The binder covers a helical face of a bacterial ferredoxin, where leucine, valine, proline, phenylalanine and isoleucine side chains lie among glutamines, glutamates, a threonine and an arginine.

Target sequence: MPHQTHTSTAMNDCIQQCLACYTTCQQTALTHCLELGGEHVEPTHFRLMIDCAEVCRSAAALMANGSAFHAAQCVVCADICRACAESCKRVGDMDNCVQACERCAESCEAMASGGGRSATGHTAGTSARAS

Starting binder: GVKEEVREFFEEHFGDDDFEAVLEFLELIEKMENDEADEEVFEQFFELFQILARRVMLALLNDGISEELYRRAIRLFRRALRLYKRKRRRRRR

Backbone model:
Amino acid sequence: MPHQTHTSTAMNDCIQQCLACYTTCQQTALTHCLELGGEHVEPTHFRLMIDCAEVCRSAAALMANGSAFHAAQCVVCADICRACAESCKRVGDMDNCVQACERCAESCEAMASGGGRSATGHTAGTSARAS
Amino acid sequence: GVKEEVREFFEEHFGDDDFEAVLEFLELIEKMENDEADEEVFEQFFELFQILARRVMLALLNDGISEELYRRAIRLFRRALRLYKRKRRRRRR
């Protein structure tokens, strides 16, 4: 009997942002960028677009699978999304990708740090001492 | 046309494993060129286009050997994409 994985609302939102970023970056690179040429197919920029799409797809999959490694992948995903957004800003005419990458990066950054609890500002590391 | 240019590019630069996927891609291009494409053919083309274009472009980026080949691949896939857009728009009329 299949088991449904339990994911939080925040994780579900992050999964959706990653999937949106994946499809946006891949399709834009392979359609819009190919048609425009020039700076839009410059090797460094084009690779970032494809790398970003692949890491976003992978991050979404790890979250959906309940992988213990999803937070680490979200760190990488956020970093690549930030780099891709900056490259898209530089070449121009990439507003949809900039927005998708920035939203995805923000969500992944929150997901990567969420296990540490933002309330640890109380340094309630004393809970570990309750051992 | 587009079919023969795609066939020639892949035969010259890519191996047998890619060739089976390329044969399917060529069949879809032929259907579009002959106005025999239905919605399923257009959807299959776009999916396979993304797979093949991504694979080829990454291979050329990773080797970095031939800027001319990179530009040729871009022109090739751009032409295939333009054929798809033209034929899909025409069918919707």

The binder meets this surface with its third and fourth helices. All structures and changes in binding described here are computed, not measured.

## Variant 1

Here p.Phe45Tyr, p.Phe46Met, p.Met57Leu and p.Lys85Met together raise predicted binding. Binder Leu57 rests against target Phe46, as methionine did, and position 45 stays off the interface. Binder position 46 loses its packing on target Gln27 and Thr31, and Met85 gives up a salt bridge to target Glu35. Binder Arg54 gains a hydrogen bond to target Gln26, but the contacts, mostly losses, do not readily explain the improvement. All four replacements are carried forward.

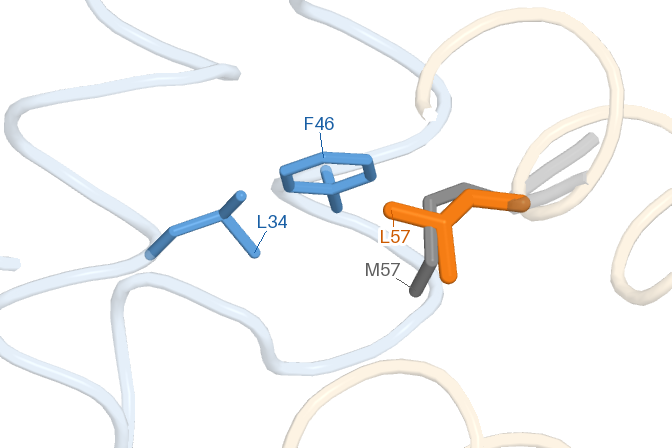
Binder p.Met57Leu is shown near target Leu34 and Phe46, with the old side chain gray, the new one orange and target residues blue. Only one of the repeated predictions is pictured each time, with dashes for its possible hydrogen bonds; the discussion ignores those that don't recur across predictions.

## Variant 2

The variant with p.Leu61Gly, p.Phe77Met, p.Leu81Ile and p.Arg82Ala is predicted to bind far more weakly than the best design so far. Glycine has no side chain to replace binder Leu61 against target Pro43 and Arg47, and it may also destabilize the helix. Binder Ile81 loses the contact with target Thr31. Binder Met77 settles on target Leu34, apparently too little compensation.

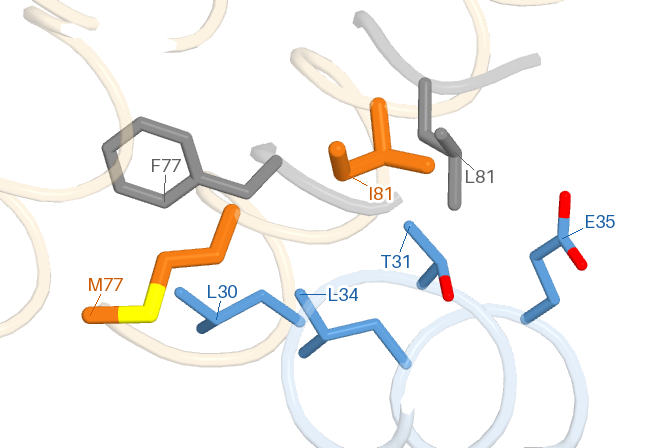
Binder p.Leu81Ile and p.Phe77Met are shown with target Leu30, Thr31, Leu34 and Glu35.

## Variant 3

For predicted binding, combining p.Asn62Thr, p.Arg71Trp, p.Arg78Glu and p.Arg82Asn is very harmful. Binder Arg78 lies against target Leu34 and Glu35 and hydrogen-bonds to their backbone. Glutamate hardly reaches them, and its negative charge may repel Glu35. Binder Thr62 also drops a hydrogen bond to target Arg47, although binder Trp71 adds packing on target Val41 and Pro43.

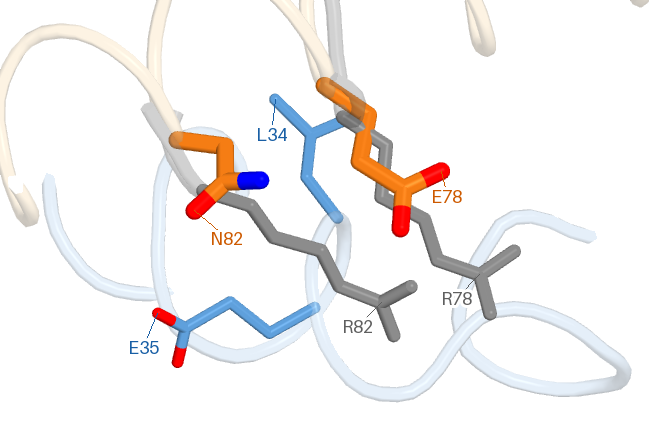
Binder p.Arg78Glu and p.Arg82Asn appear beside target Leu34 and Glu35.

## Variant 4

Here p.Phe49Gln, p.Arg54Asn, p.Arg71Lys and p.Leu81Ile sharply lower predicted binding. The variant cannot be placed reliably on the target, so only the old contacts offer clues. Binder Arg54 hydrogen-bonds to target Gln26, lies across Leu30 and Ile50, and pairs with Glu54; short, neutral asparagine is unlikely to do all that. The binder also loses the Phe49 ring that covers target Leu34.

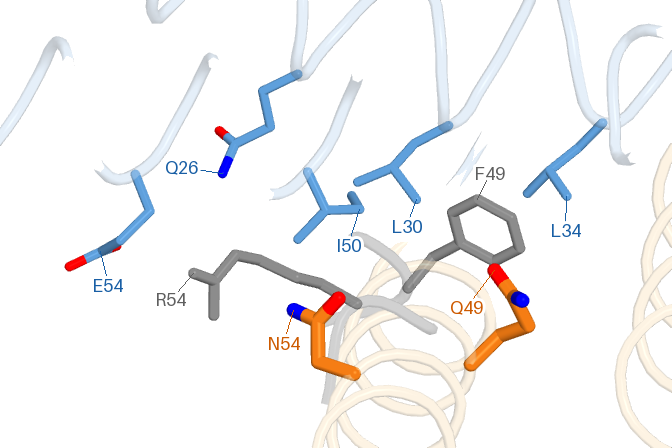
Binder p.Arg54Asn and p.Phe49Gln are drawn with target Gln26, Leu30, Leu34, Ile50 and Glu54.

## Variant 5

With p.Ala53Val, p.Leu58Ala and p.Leu81Ile, the variant is expected to bind more weakly than the best design so far. Binder Val53 reaches target Phe46 and Ile50, and binder Ile81 stays on target Thr31, but binder Ala58 loses leucine's hold on target Arg47 and Ile50. The binder shifts, gaining contacts through its residues 46, 49 and 57 while losing others through 50, 61 and 62, so no single cause stands out.

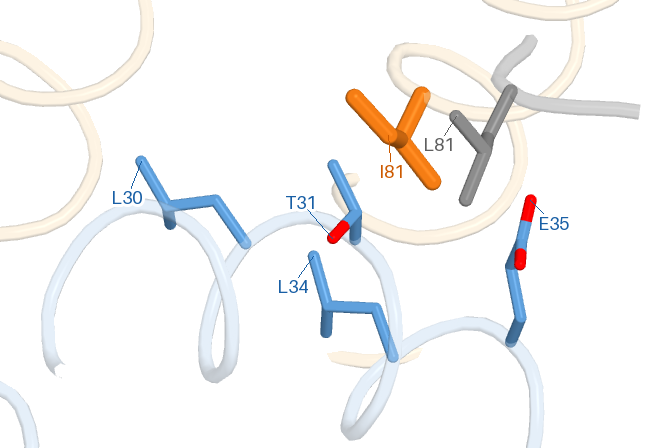
Binder p.Leu81Ile is shown with target Leu30, Thr31, Leu34 and Glu35.

## Variant 6

For modelled binding, p.Leu58Lys, p.Leu61Asn and p.Arg82Met are together very damaging. No dependable bound structure emerges. The two binder leucines cover target Pro43, Arg47 and Ile50 between them, and the replacements probably weaken that packing while bringing a positive charge close to Arg47.

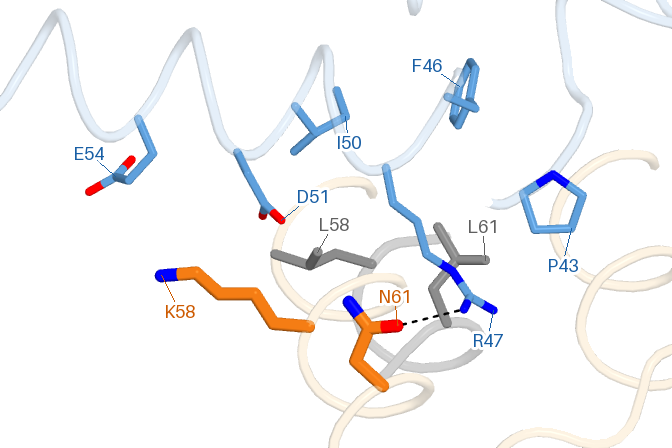
Binder p.Leu61Asn and p.Leu58Lys appear with target residues including Pro43, Arg47 and Ile50.

## Variant 7

Here p.Phe49Trp, p.Gln50Phe and p.Leu61Ile greatly reduce computed binding. Both new aromatic rings meet target Leu30, and the tryptophan keeps contact with target Leu34. Binder Ile61 retains target Pro43 but lets go of Arg47. These modest changes do not account for so large a drop.

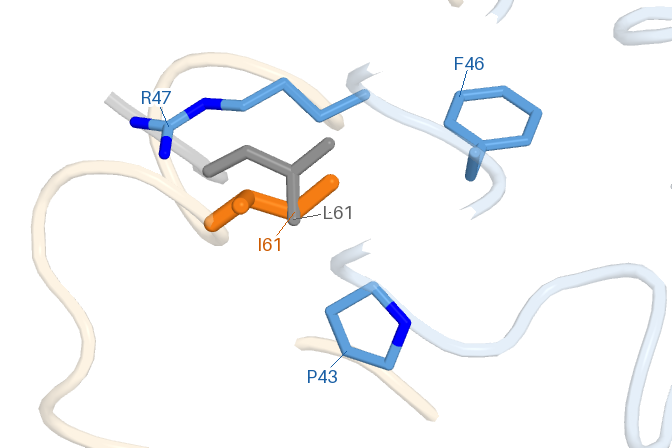
Binder p.Leu61Ile is drawn beside target Pro43, Phe46 and Arg47.

## Variant 8

Against the best design so far, the variant with p.Arg54Tyr, p.Leu57Tyr, p.Ile74Val and p.Met85Lys is predicted to bind much more weakly. Binder Tyr54 offers target Glu54 a hydrogen bond in place of a salt bridge and no longer hydrogen-bonds to target Gln26. The smaller binder Val74 loses target Leu34. These losses may outweigh the wider packing of binder Tyr57 and the restored salt bridge from binder Lys85 to target Glu35.

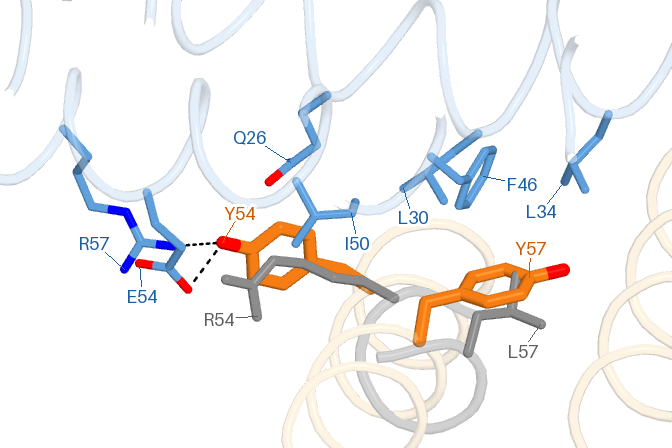
Binder p.Arg54Tyr and p.Leu57Tyr are shown with target residues including Gln26, Leu30, Phe46 and Glu54.

## Variant 9

For predicted binding, the set p.Phe49Tyr, p.Leu61Gln, p.Asn62Val and p.Arg71Tyr makes little difference. Binder Gln61 still lies on target Pro43 and hydrogen-bonds to its backbone and to target Arg47, perhaps offsetting the bond lost at binder position 62. Binder Tyr49 trades target Leu34 for packing and a backbone hydrogen bond at Leu30, while binder Tyr71 only grazes the surface. These replacements are not kept.

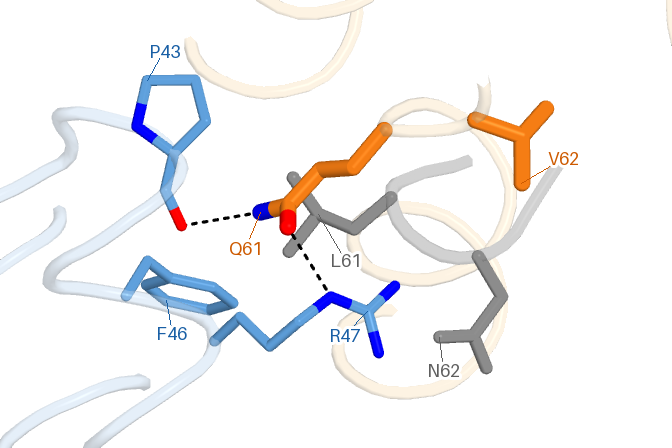
Binder p.Leu61Gln and p.Asn62Val appear near target Pro43, Phe46 and Arg47.

## Variant 10

Here p.Arg54Ala, p.Leu57Lys, p.Leu58Met and p.Leu61Val lower expected binding steeply. The binder's placement is uncertain. Alanine cannot form arginine's salt bridge to target Glu54, and lysine puts a charge where binder Leu57 meets the nonpolar ring of target Phe46; either could be costly.

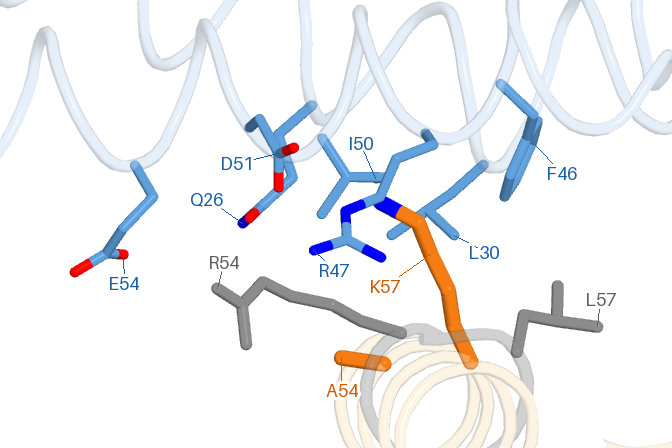
Binder p.Leu57Lys and p.Arg54Ala are laid onto the earlier design's pose, near target Gln26, Phe46, Ile50 and Glu54.

## Variant 11

The variant carrying p.Leu58Glu, p.Ile74Val and p.Arg82His is modelled as binding far more weakly than the best design so far. Its contacts cannot be assigned with confidence. Glutamate is probably a poor substitute for leucine against target Ile50, despite nearby target Arg47, and valine shortens the side chain that spans target Leu34 and Val41.

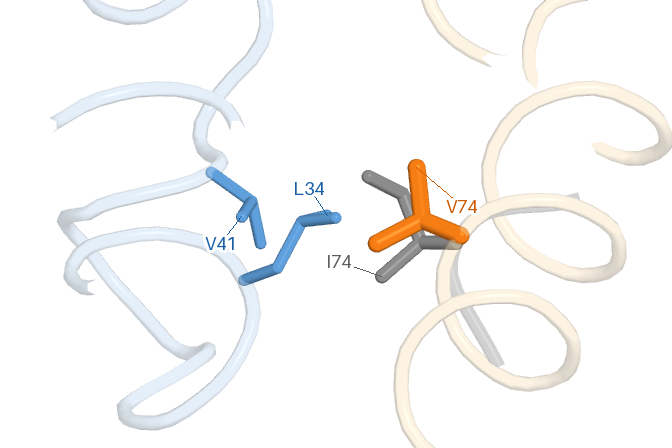
Binder p.Ile74Val is overlaid on the earlier design's pose, beside target Leu34 and Val41.

## Variant 12

For computed binding, p.Phe49Thr, p.Gln50Ile and p.Arg78Lys are jointly very harmful. Binder Lys78 keeps its packing and backbone hydrogen bond at target Glu35 but loses both at Leu34, suggesting that charge alone does not replace arginine's branched hydrogen-bonding group. Binder Thr49 also leaves target Leu34. New packing by binder Ile50 on target Gln26, and binder Leu81 on target Leu34, does not appear to make up the difference.

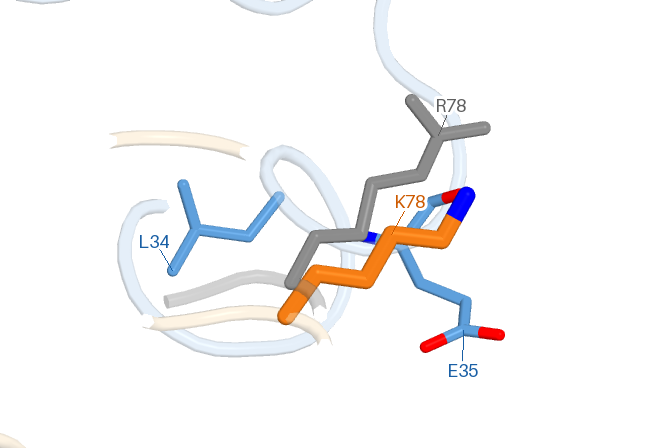
Binder p.Arg78Lys is shown with target Leu34 and Glu35.

## Variant 13

Here p.Gln50Leu, p.Arg54Gln, p.Arg71Glu and p.Leu81Ile lower predicted binding. Binder Gln54 preserves the hydrogen bond to target Gln26 and the contact with Ile50, but loses target Leu30 and the salt bridge to Glu54. Contacts at the other three positions are unchanged, which makes the missing arginine a likely, though unisolated, cause.

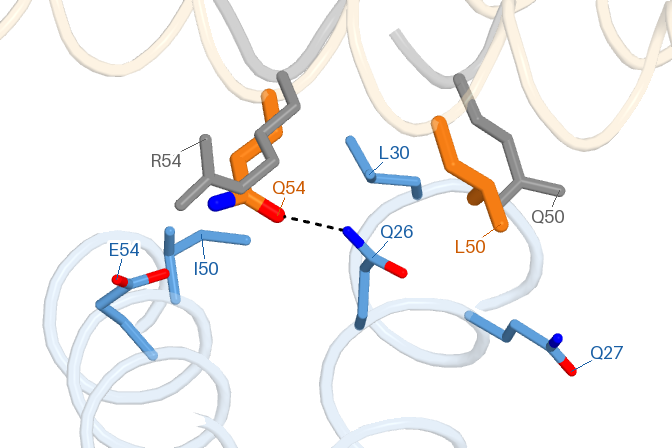
Binder p.Arg54Gln and p.Gln50Leu are drawn with target Gln26, Gln27, Leu30, Ile50 and Glu54.

## Variant 14

With p.Phe49Tyr, p.Leu57Tyr and p.Ile74Tyr, predicted binding is far weaker than for the best design so far. There is no trustworthy model of the complex. The original side chains fit against target Leu34, Val41 and Phe46, and three larger, hydroxyl-bearing residues may crowd this nonpolar patch.

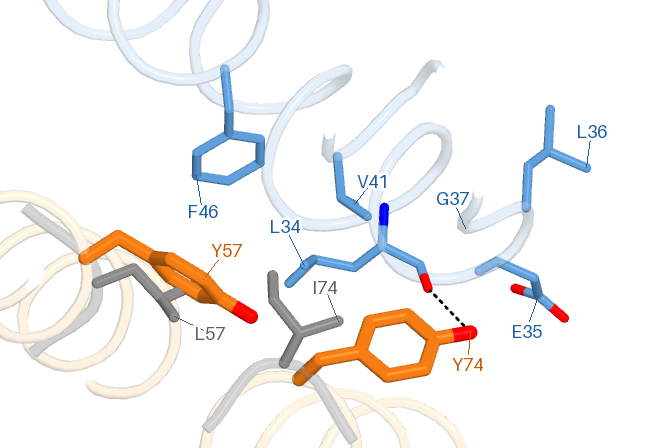
Binder p.Ile74Tyr and p.Leu57Tyr are superimposed on the earlier design's pose, near target Leu34, Val41 and Phe46.

## Variant 15

For predicted binding, combining p.Glu43Gln, p.Ala53Val and p.Leu81Ala is beneficial. Where alanine only brushes target Leu30, binder Val53 nestles against Leu30, Phe46 and Ile50. Binder position 81 moves from target Thr31 to Leu34, and binder position 43 makes no lasting contact before or after.

The binder shifts, bringing its Met46 and Phe49 onto target Leu30, while its Gln50, Arg54 and Leu58 each give up a contact. Valine also appears in variant 5, so its value seems to depend on context, perhaps on keeping binder Leu58 or on a small residue at 81 letting the helices settle. All three replacements are carried forward.

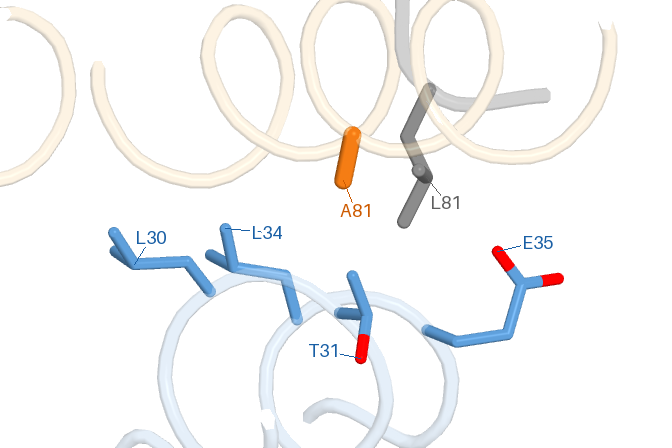
Binder p.Leu81Ala appears with target Leu30, Thr31, Leu34 and Glu35.

## Variant 16

Here p.Phe49Lys, p.Phe77Leu, p.Ala81Val and p.Arg82Lys strongly reduce modelled binding. No reliable arrangement on the target is found. Binder Phe49, Phe77 and Ala81 all touch target Leu34, so adding a charge and reshaping that cluster plausibly disrupts it. Whether lysine can keep the salt bridge from binder Arg82 to target Glu35 is unknown.

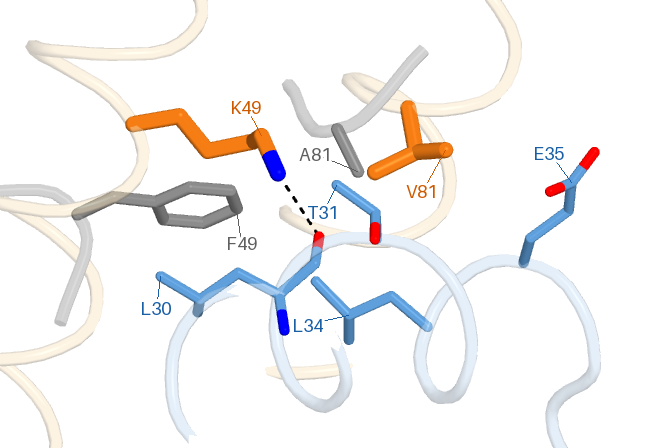
Binder p.Ala81Val and p.Phe49Lys are shown with target Leu30, Thr31, Leu34 and Glu35.

## Variant 17

The variant with p.Val53Leu, p.Leu57Val and p.Arg82Lys is expected to bind much more weakly than the best design so far. Its bound position is unresolved. Binder Val53 and Leu57 share target Phe46, with Leu57 also reaching target Pro43 and Arg47. Exchanging the two preserves their hydrophobicity but may spoil the fit, and the change at binder position 82 could contribute too.

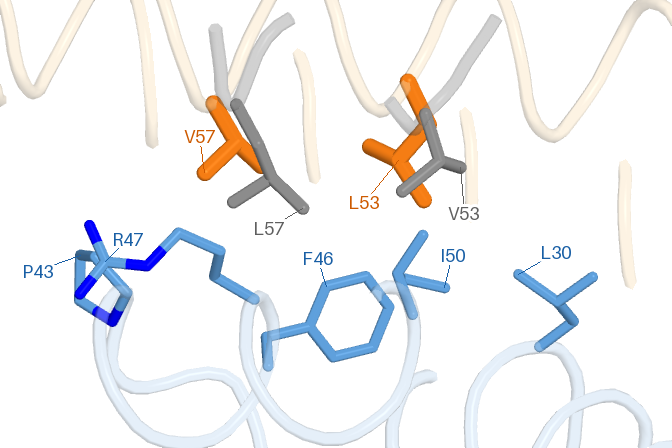
Binder p.Leu57Val and p.Val53Leu are drawn with target Leu30, Pro43, Phe46, Arg47 and Ile50.

## The resulting design

Variant 15 is the best overall, with a confidently modelled interface and far better predicted binding than the start. It carries p.Glu43Gln, p.Phe45Tyr, p.Phe46Met, p.Ala53Val, p.Met57Leu, p.Leu81Ala and p.Lys85Met.

Final sequence: GVKEEVREFFEEHFGDDDFEAVLEFLELIEKMENDEADEEVFQQYMELFQILVRRVLLALLNDGISEELYRRAIRLFRRAARLYMRKRRRRRR

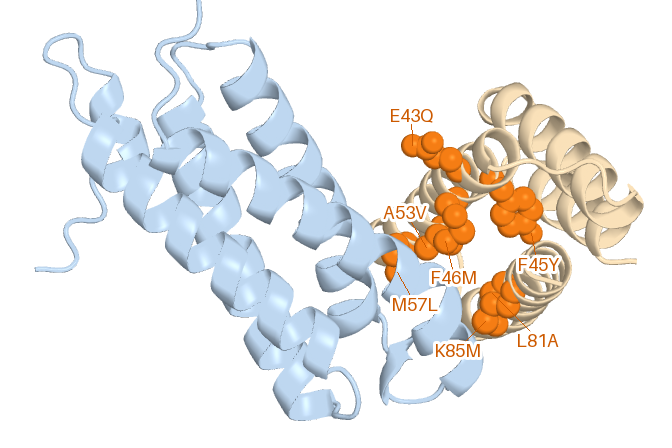
The whole final complex shows the target in pale blue and the binder in pale orange, with side chains that differ from the start as orange spheres.

## What this target wants

Every variant combines several replacements, so preferences at single positions are inferences. The predictions favor a closely fitted nonpolar center: binder Val53 and Leu57 around target Phe46, and binder Phe49, Ile74, Phe77 and a small Ala81 around target Leu34. At the edges they favor arginines, with binder Arg54 paired to target Glu54 and binder Arg78 and Arg82 at target Glu35. Binder Gln50, Tyr84 and Tyr70 add hydrogen bonds to target Gln26, Gln27 and the Val41 backbone, respectively.

A polar residue appears tolerable where it finds hydrogen-bond partners, as glutamine does at binder position 61. The predictions disfavor designs that put charges at binder positions 49, 57 or 58, replace Arg54 or Arg78, place isoleucine or valine at 81, or exchange Leu57 or Ile74 for a shorter valine or a bulkier tyrosine.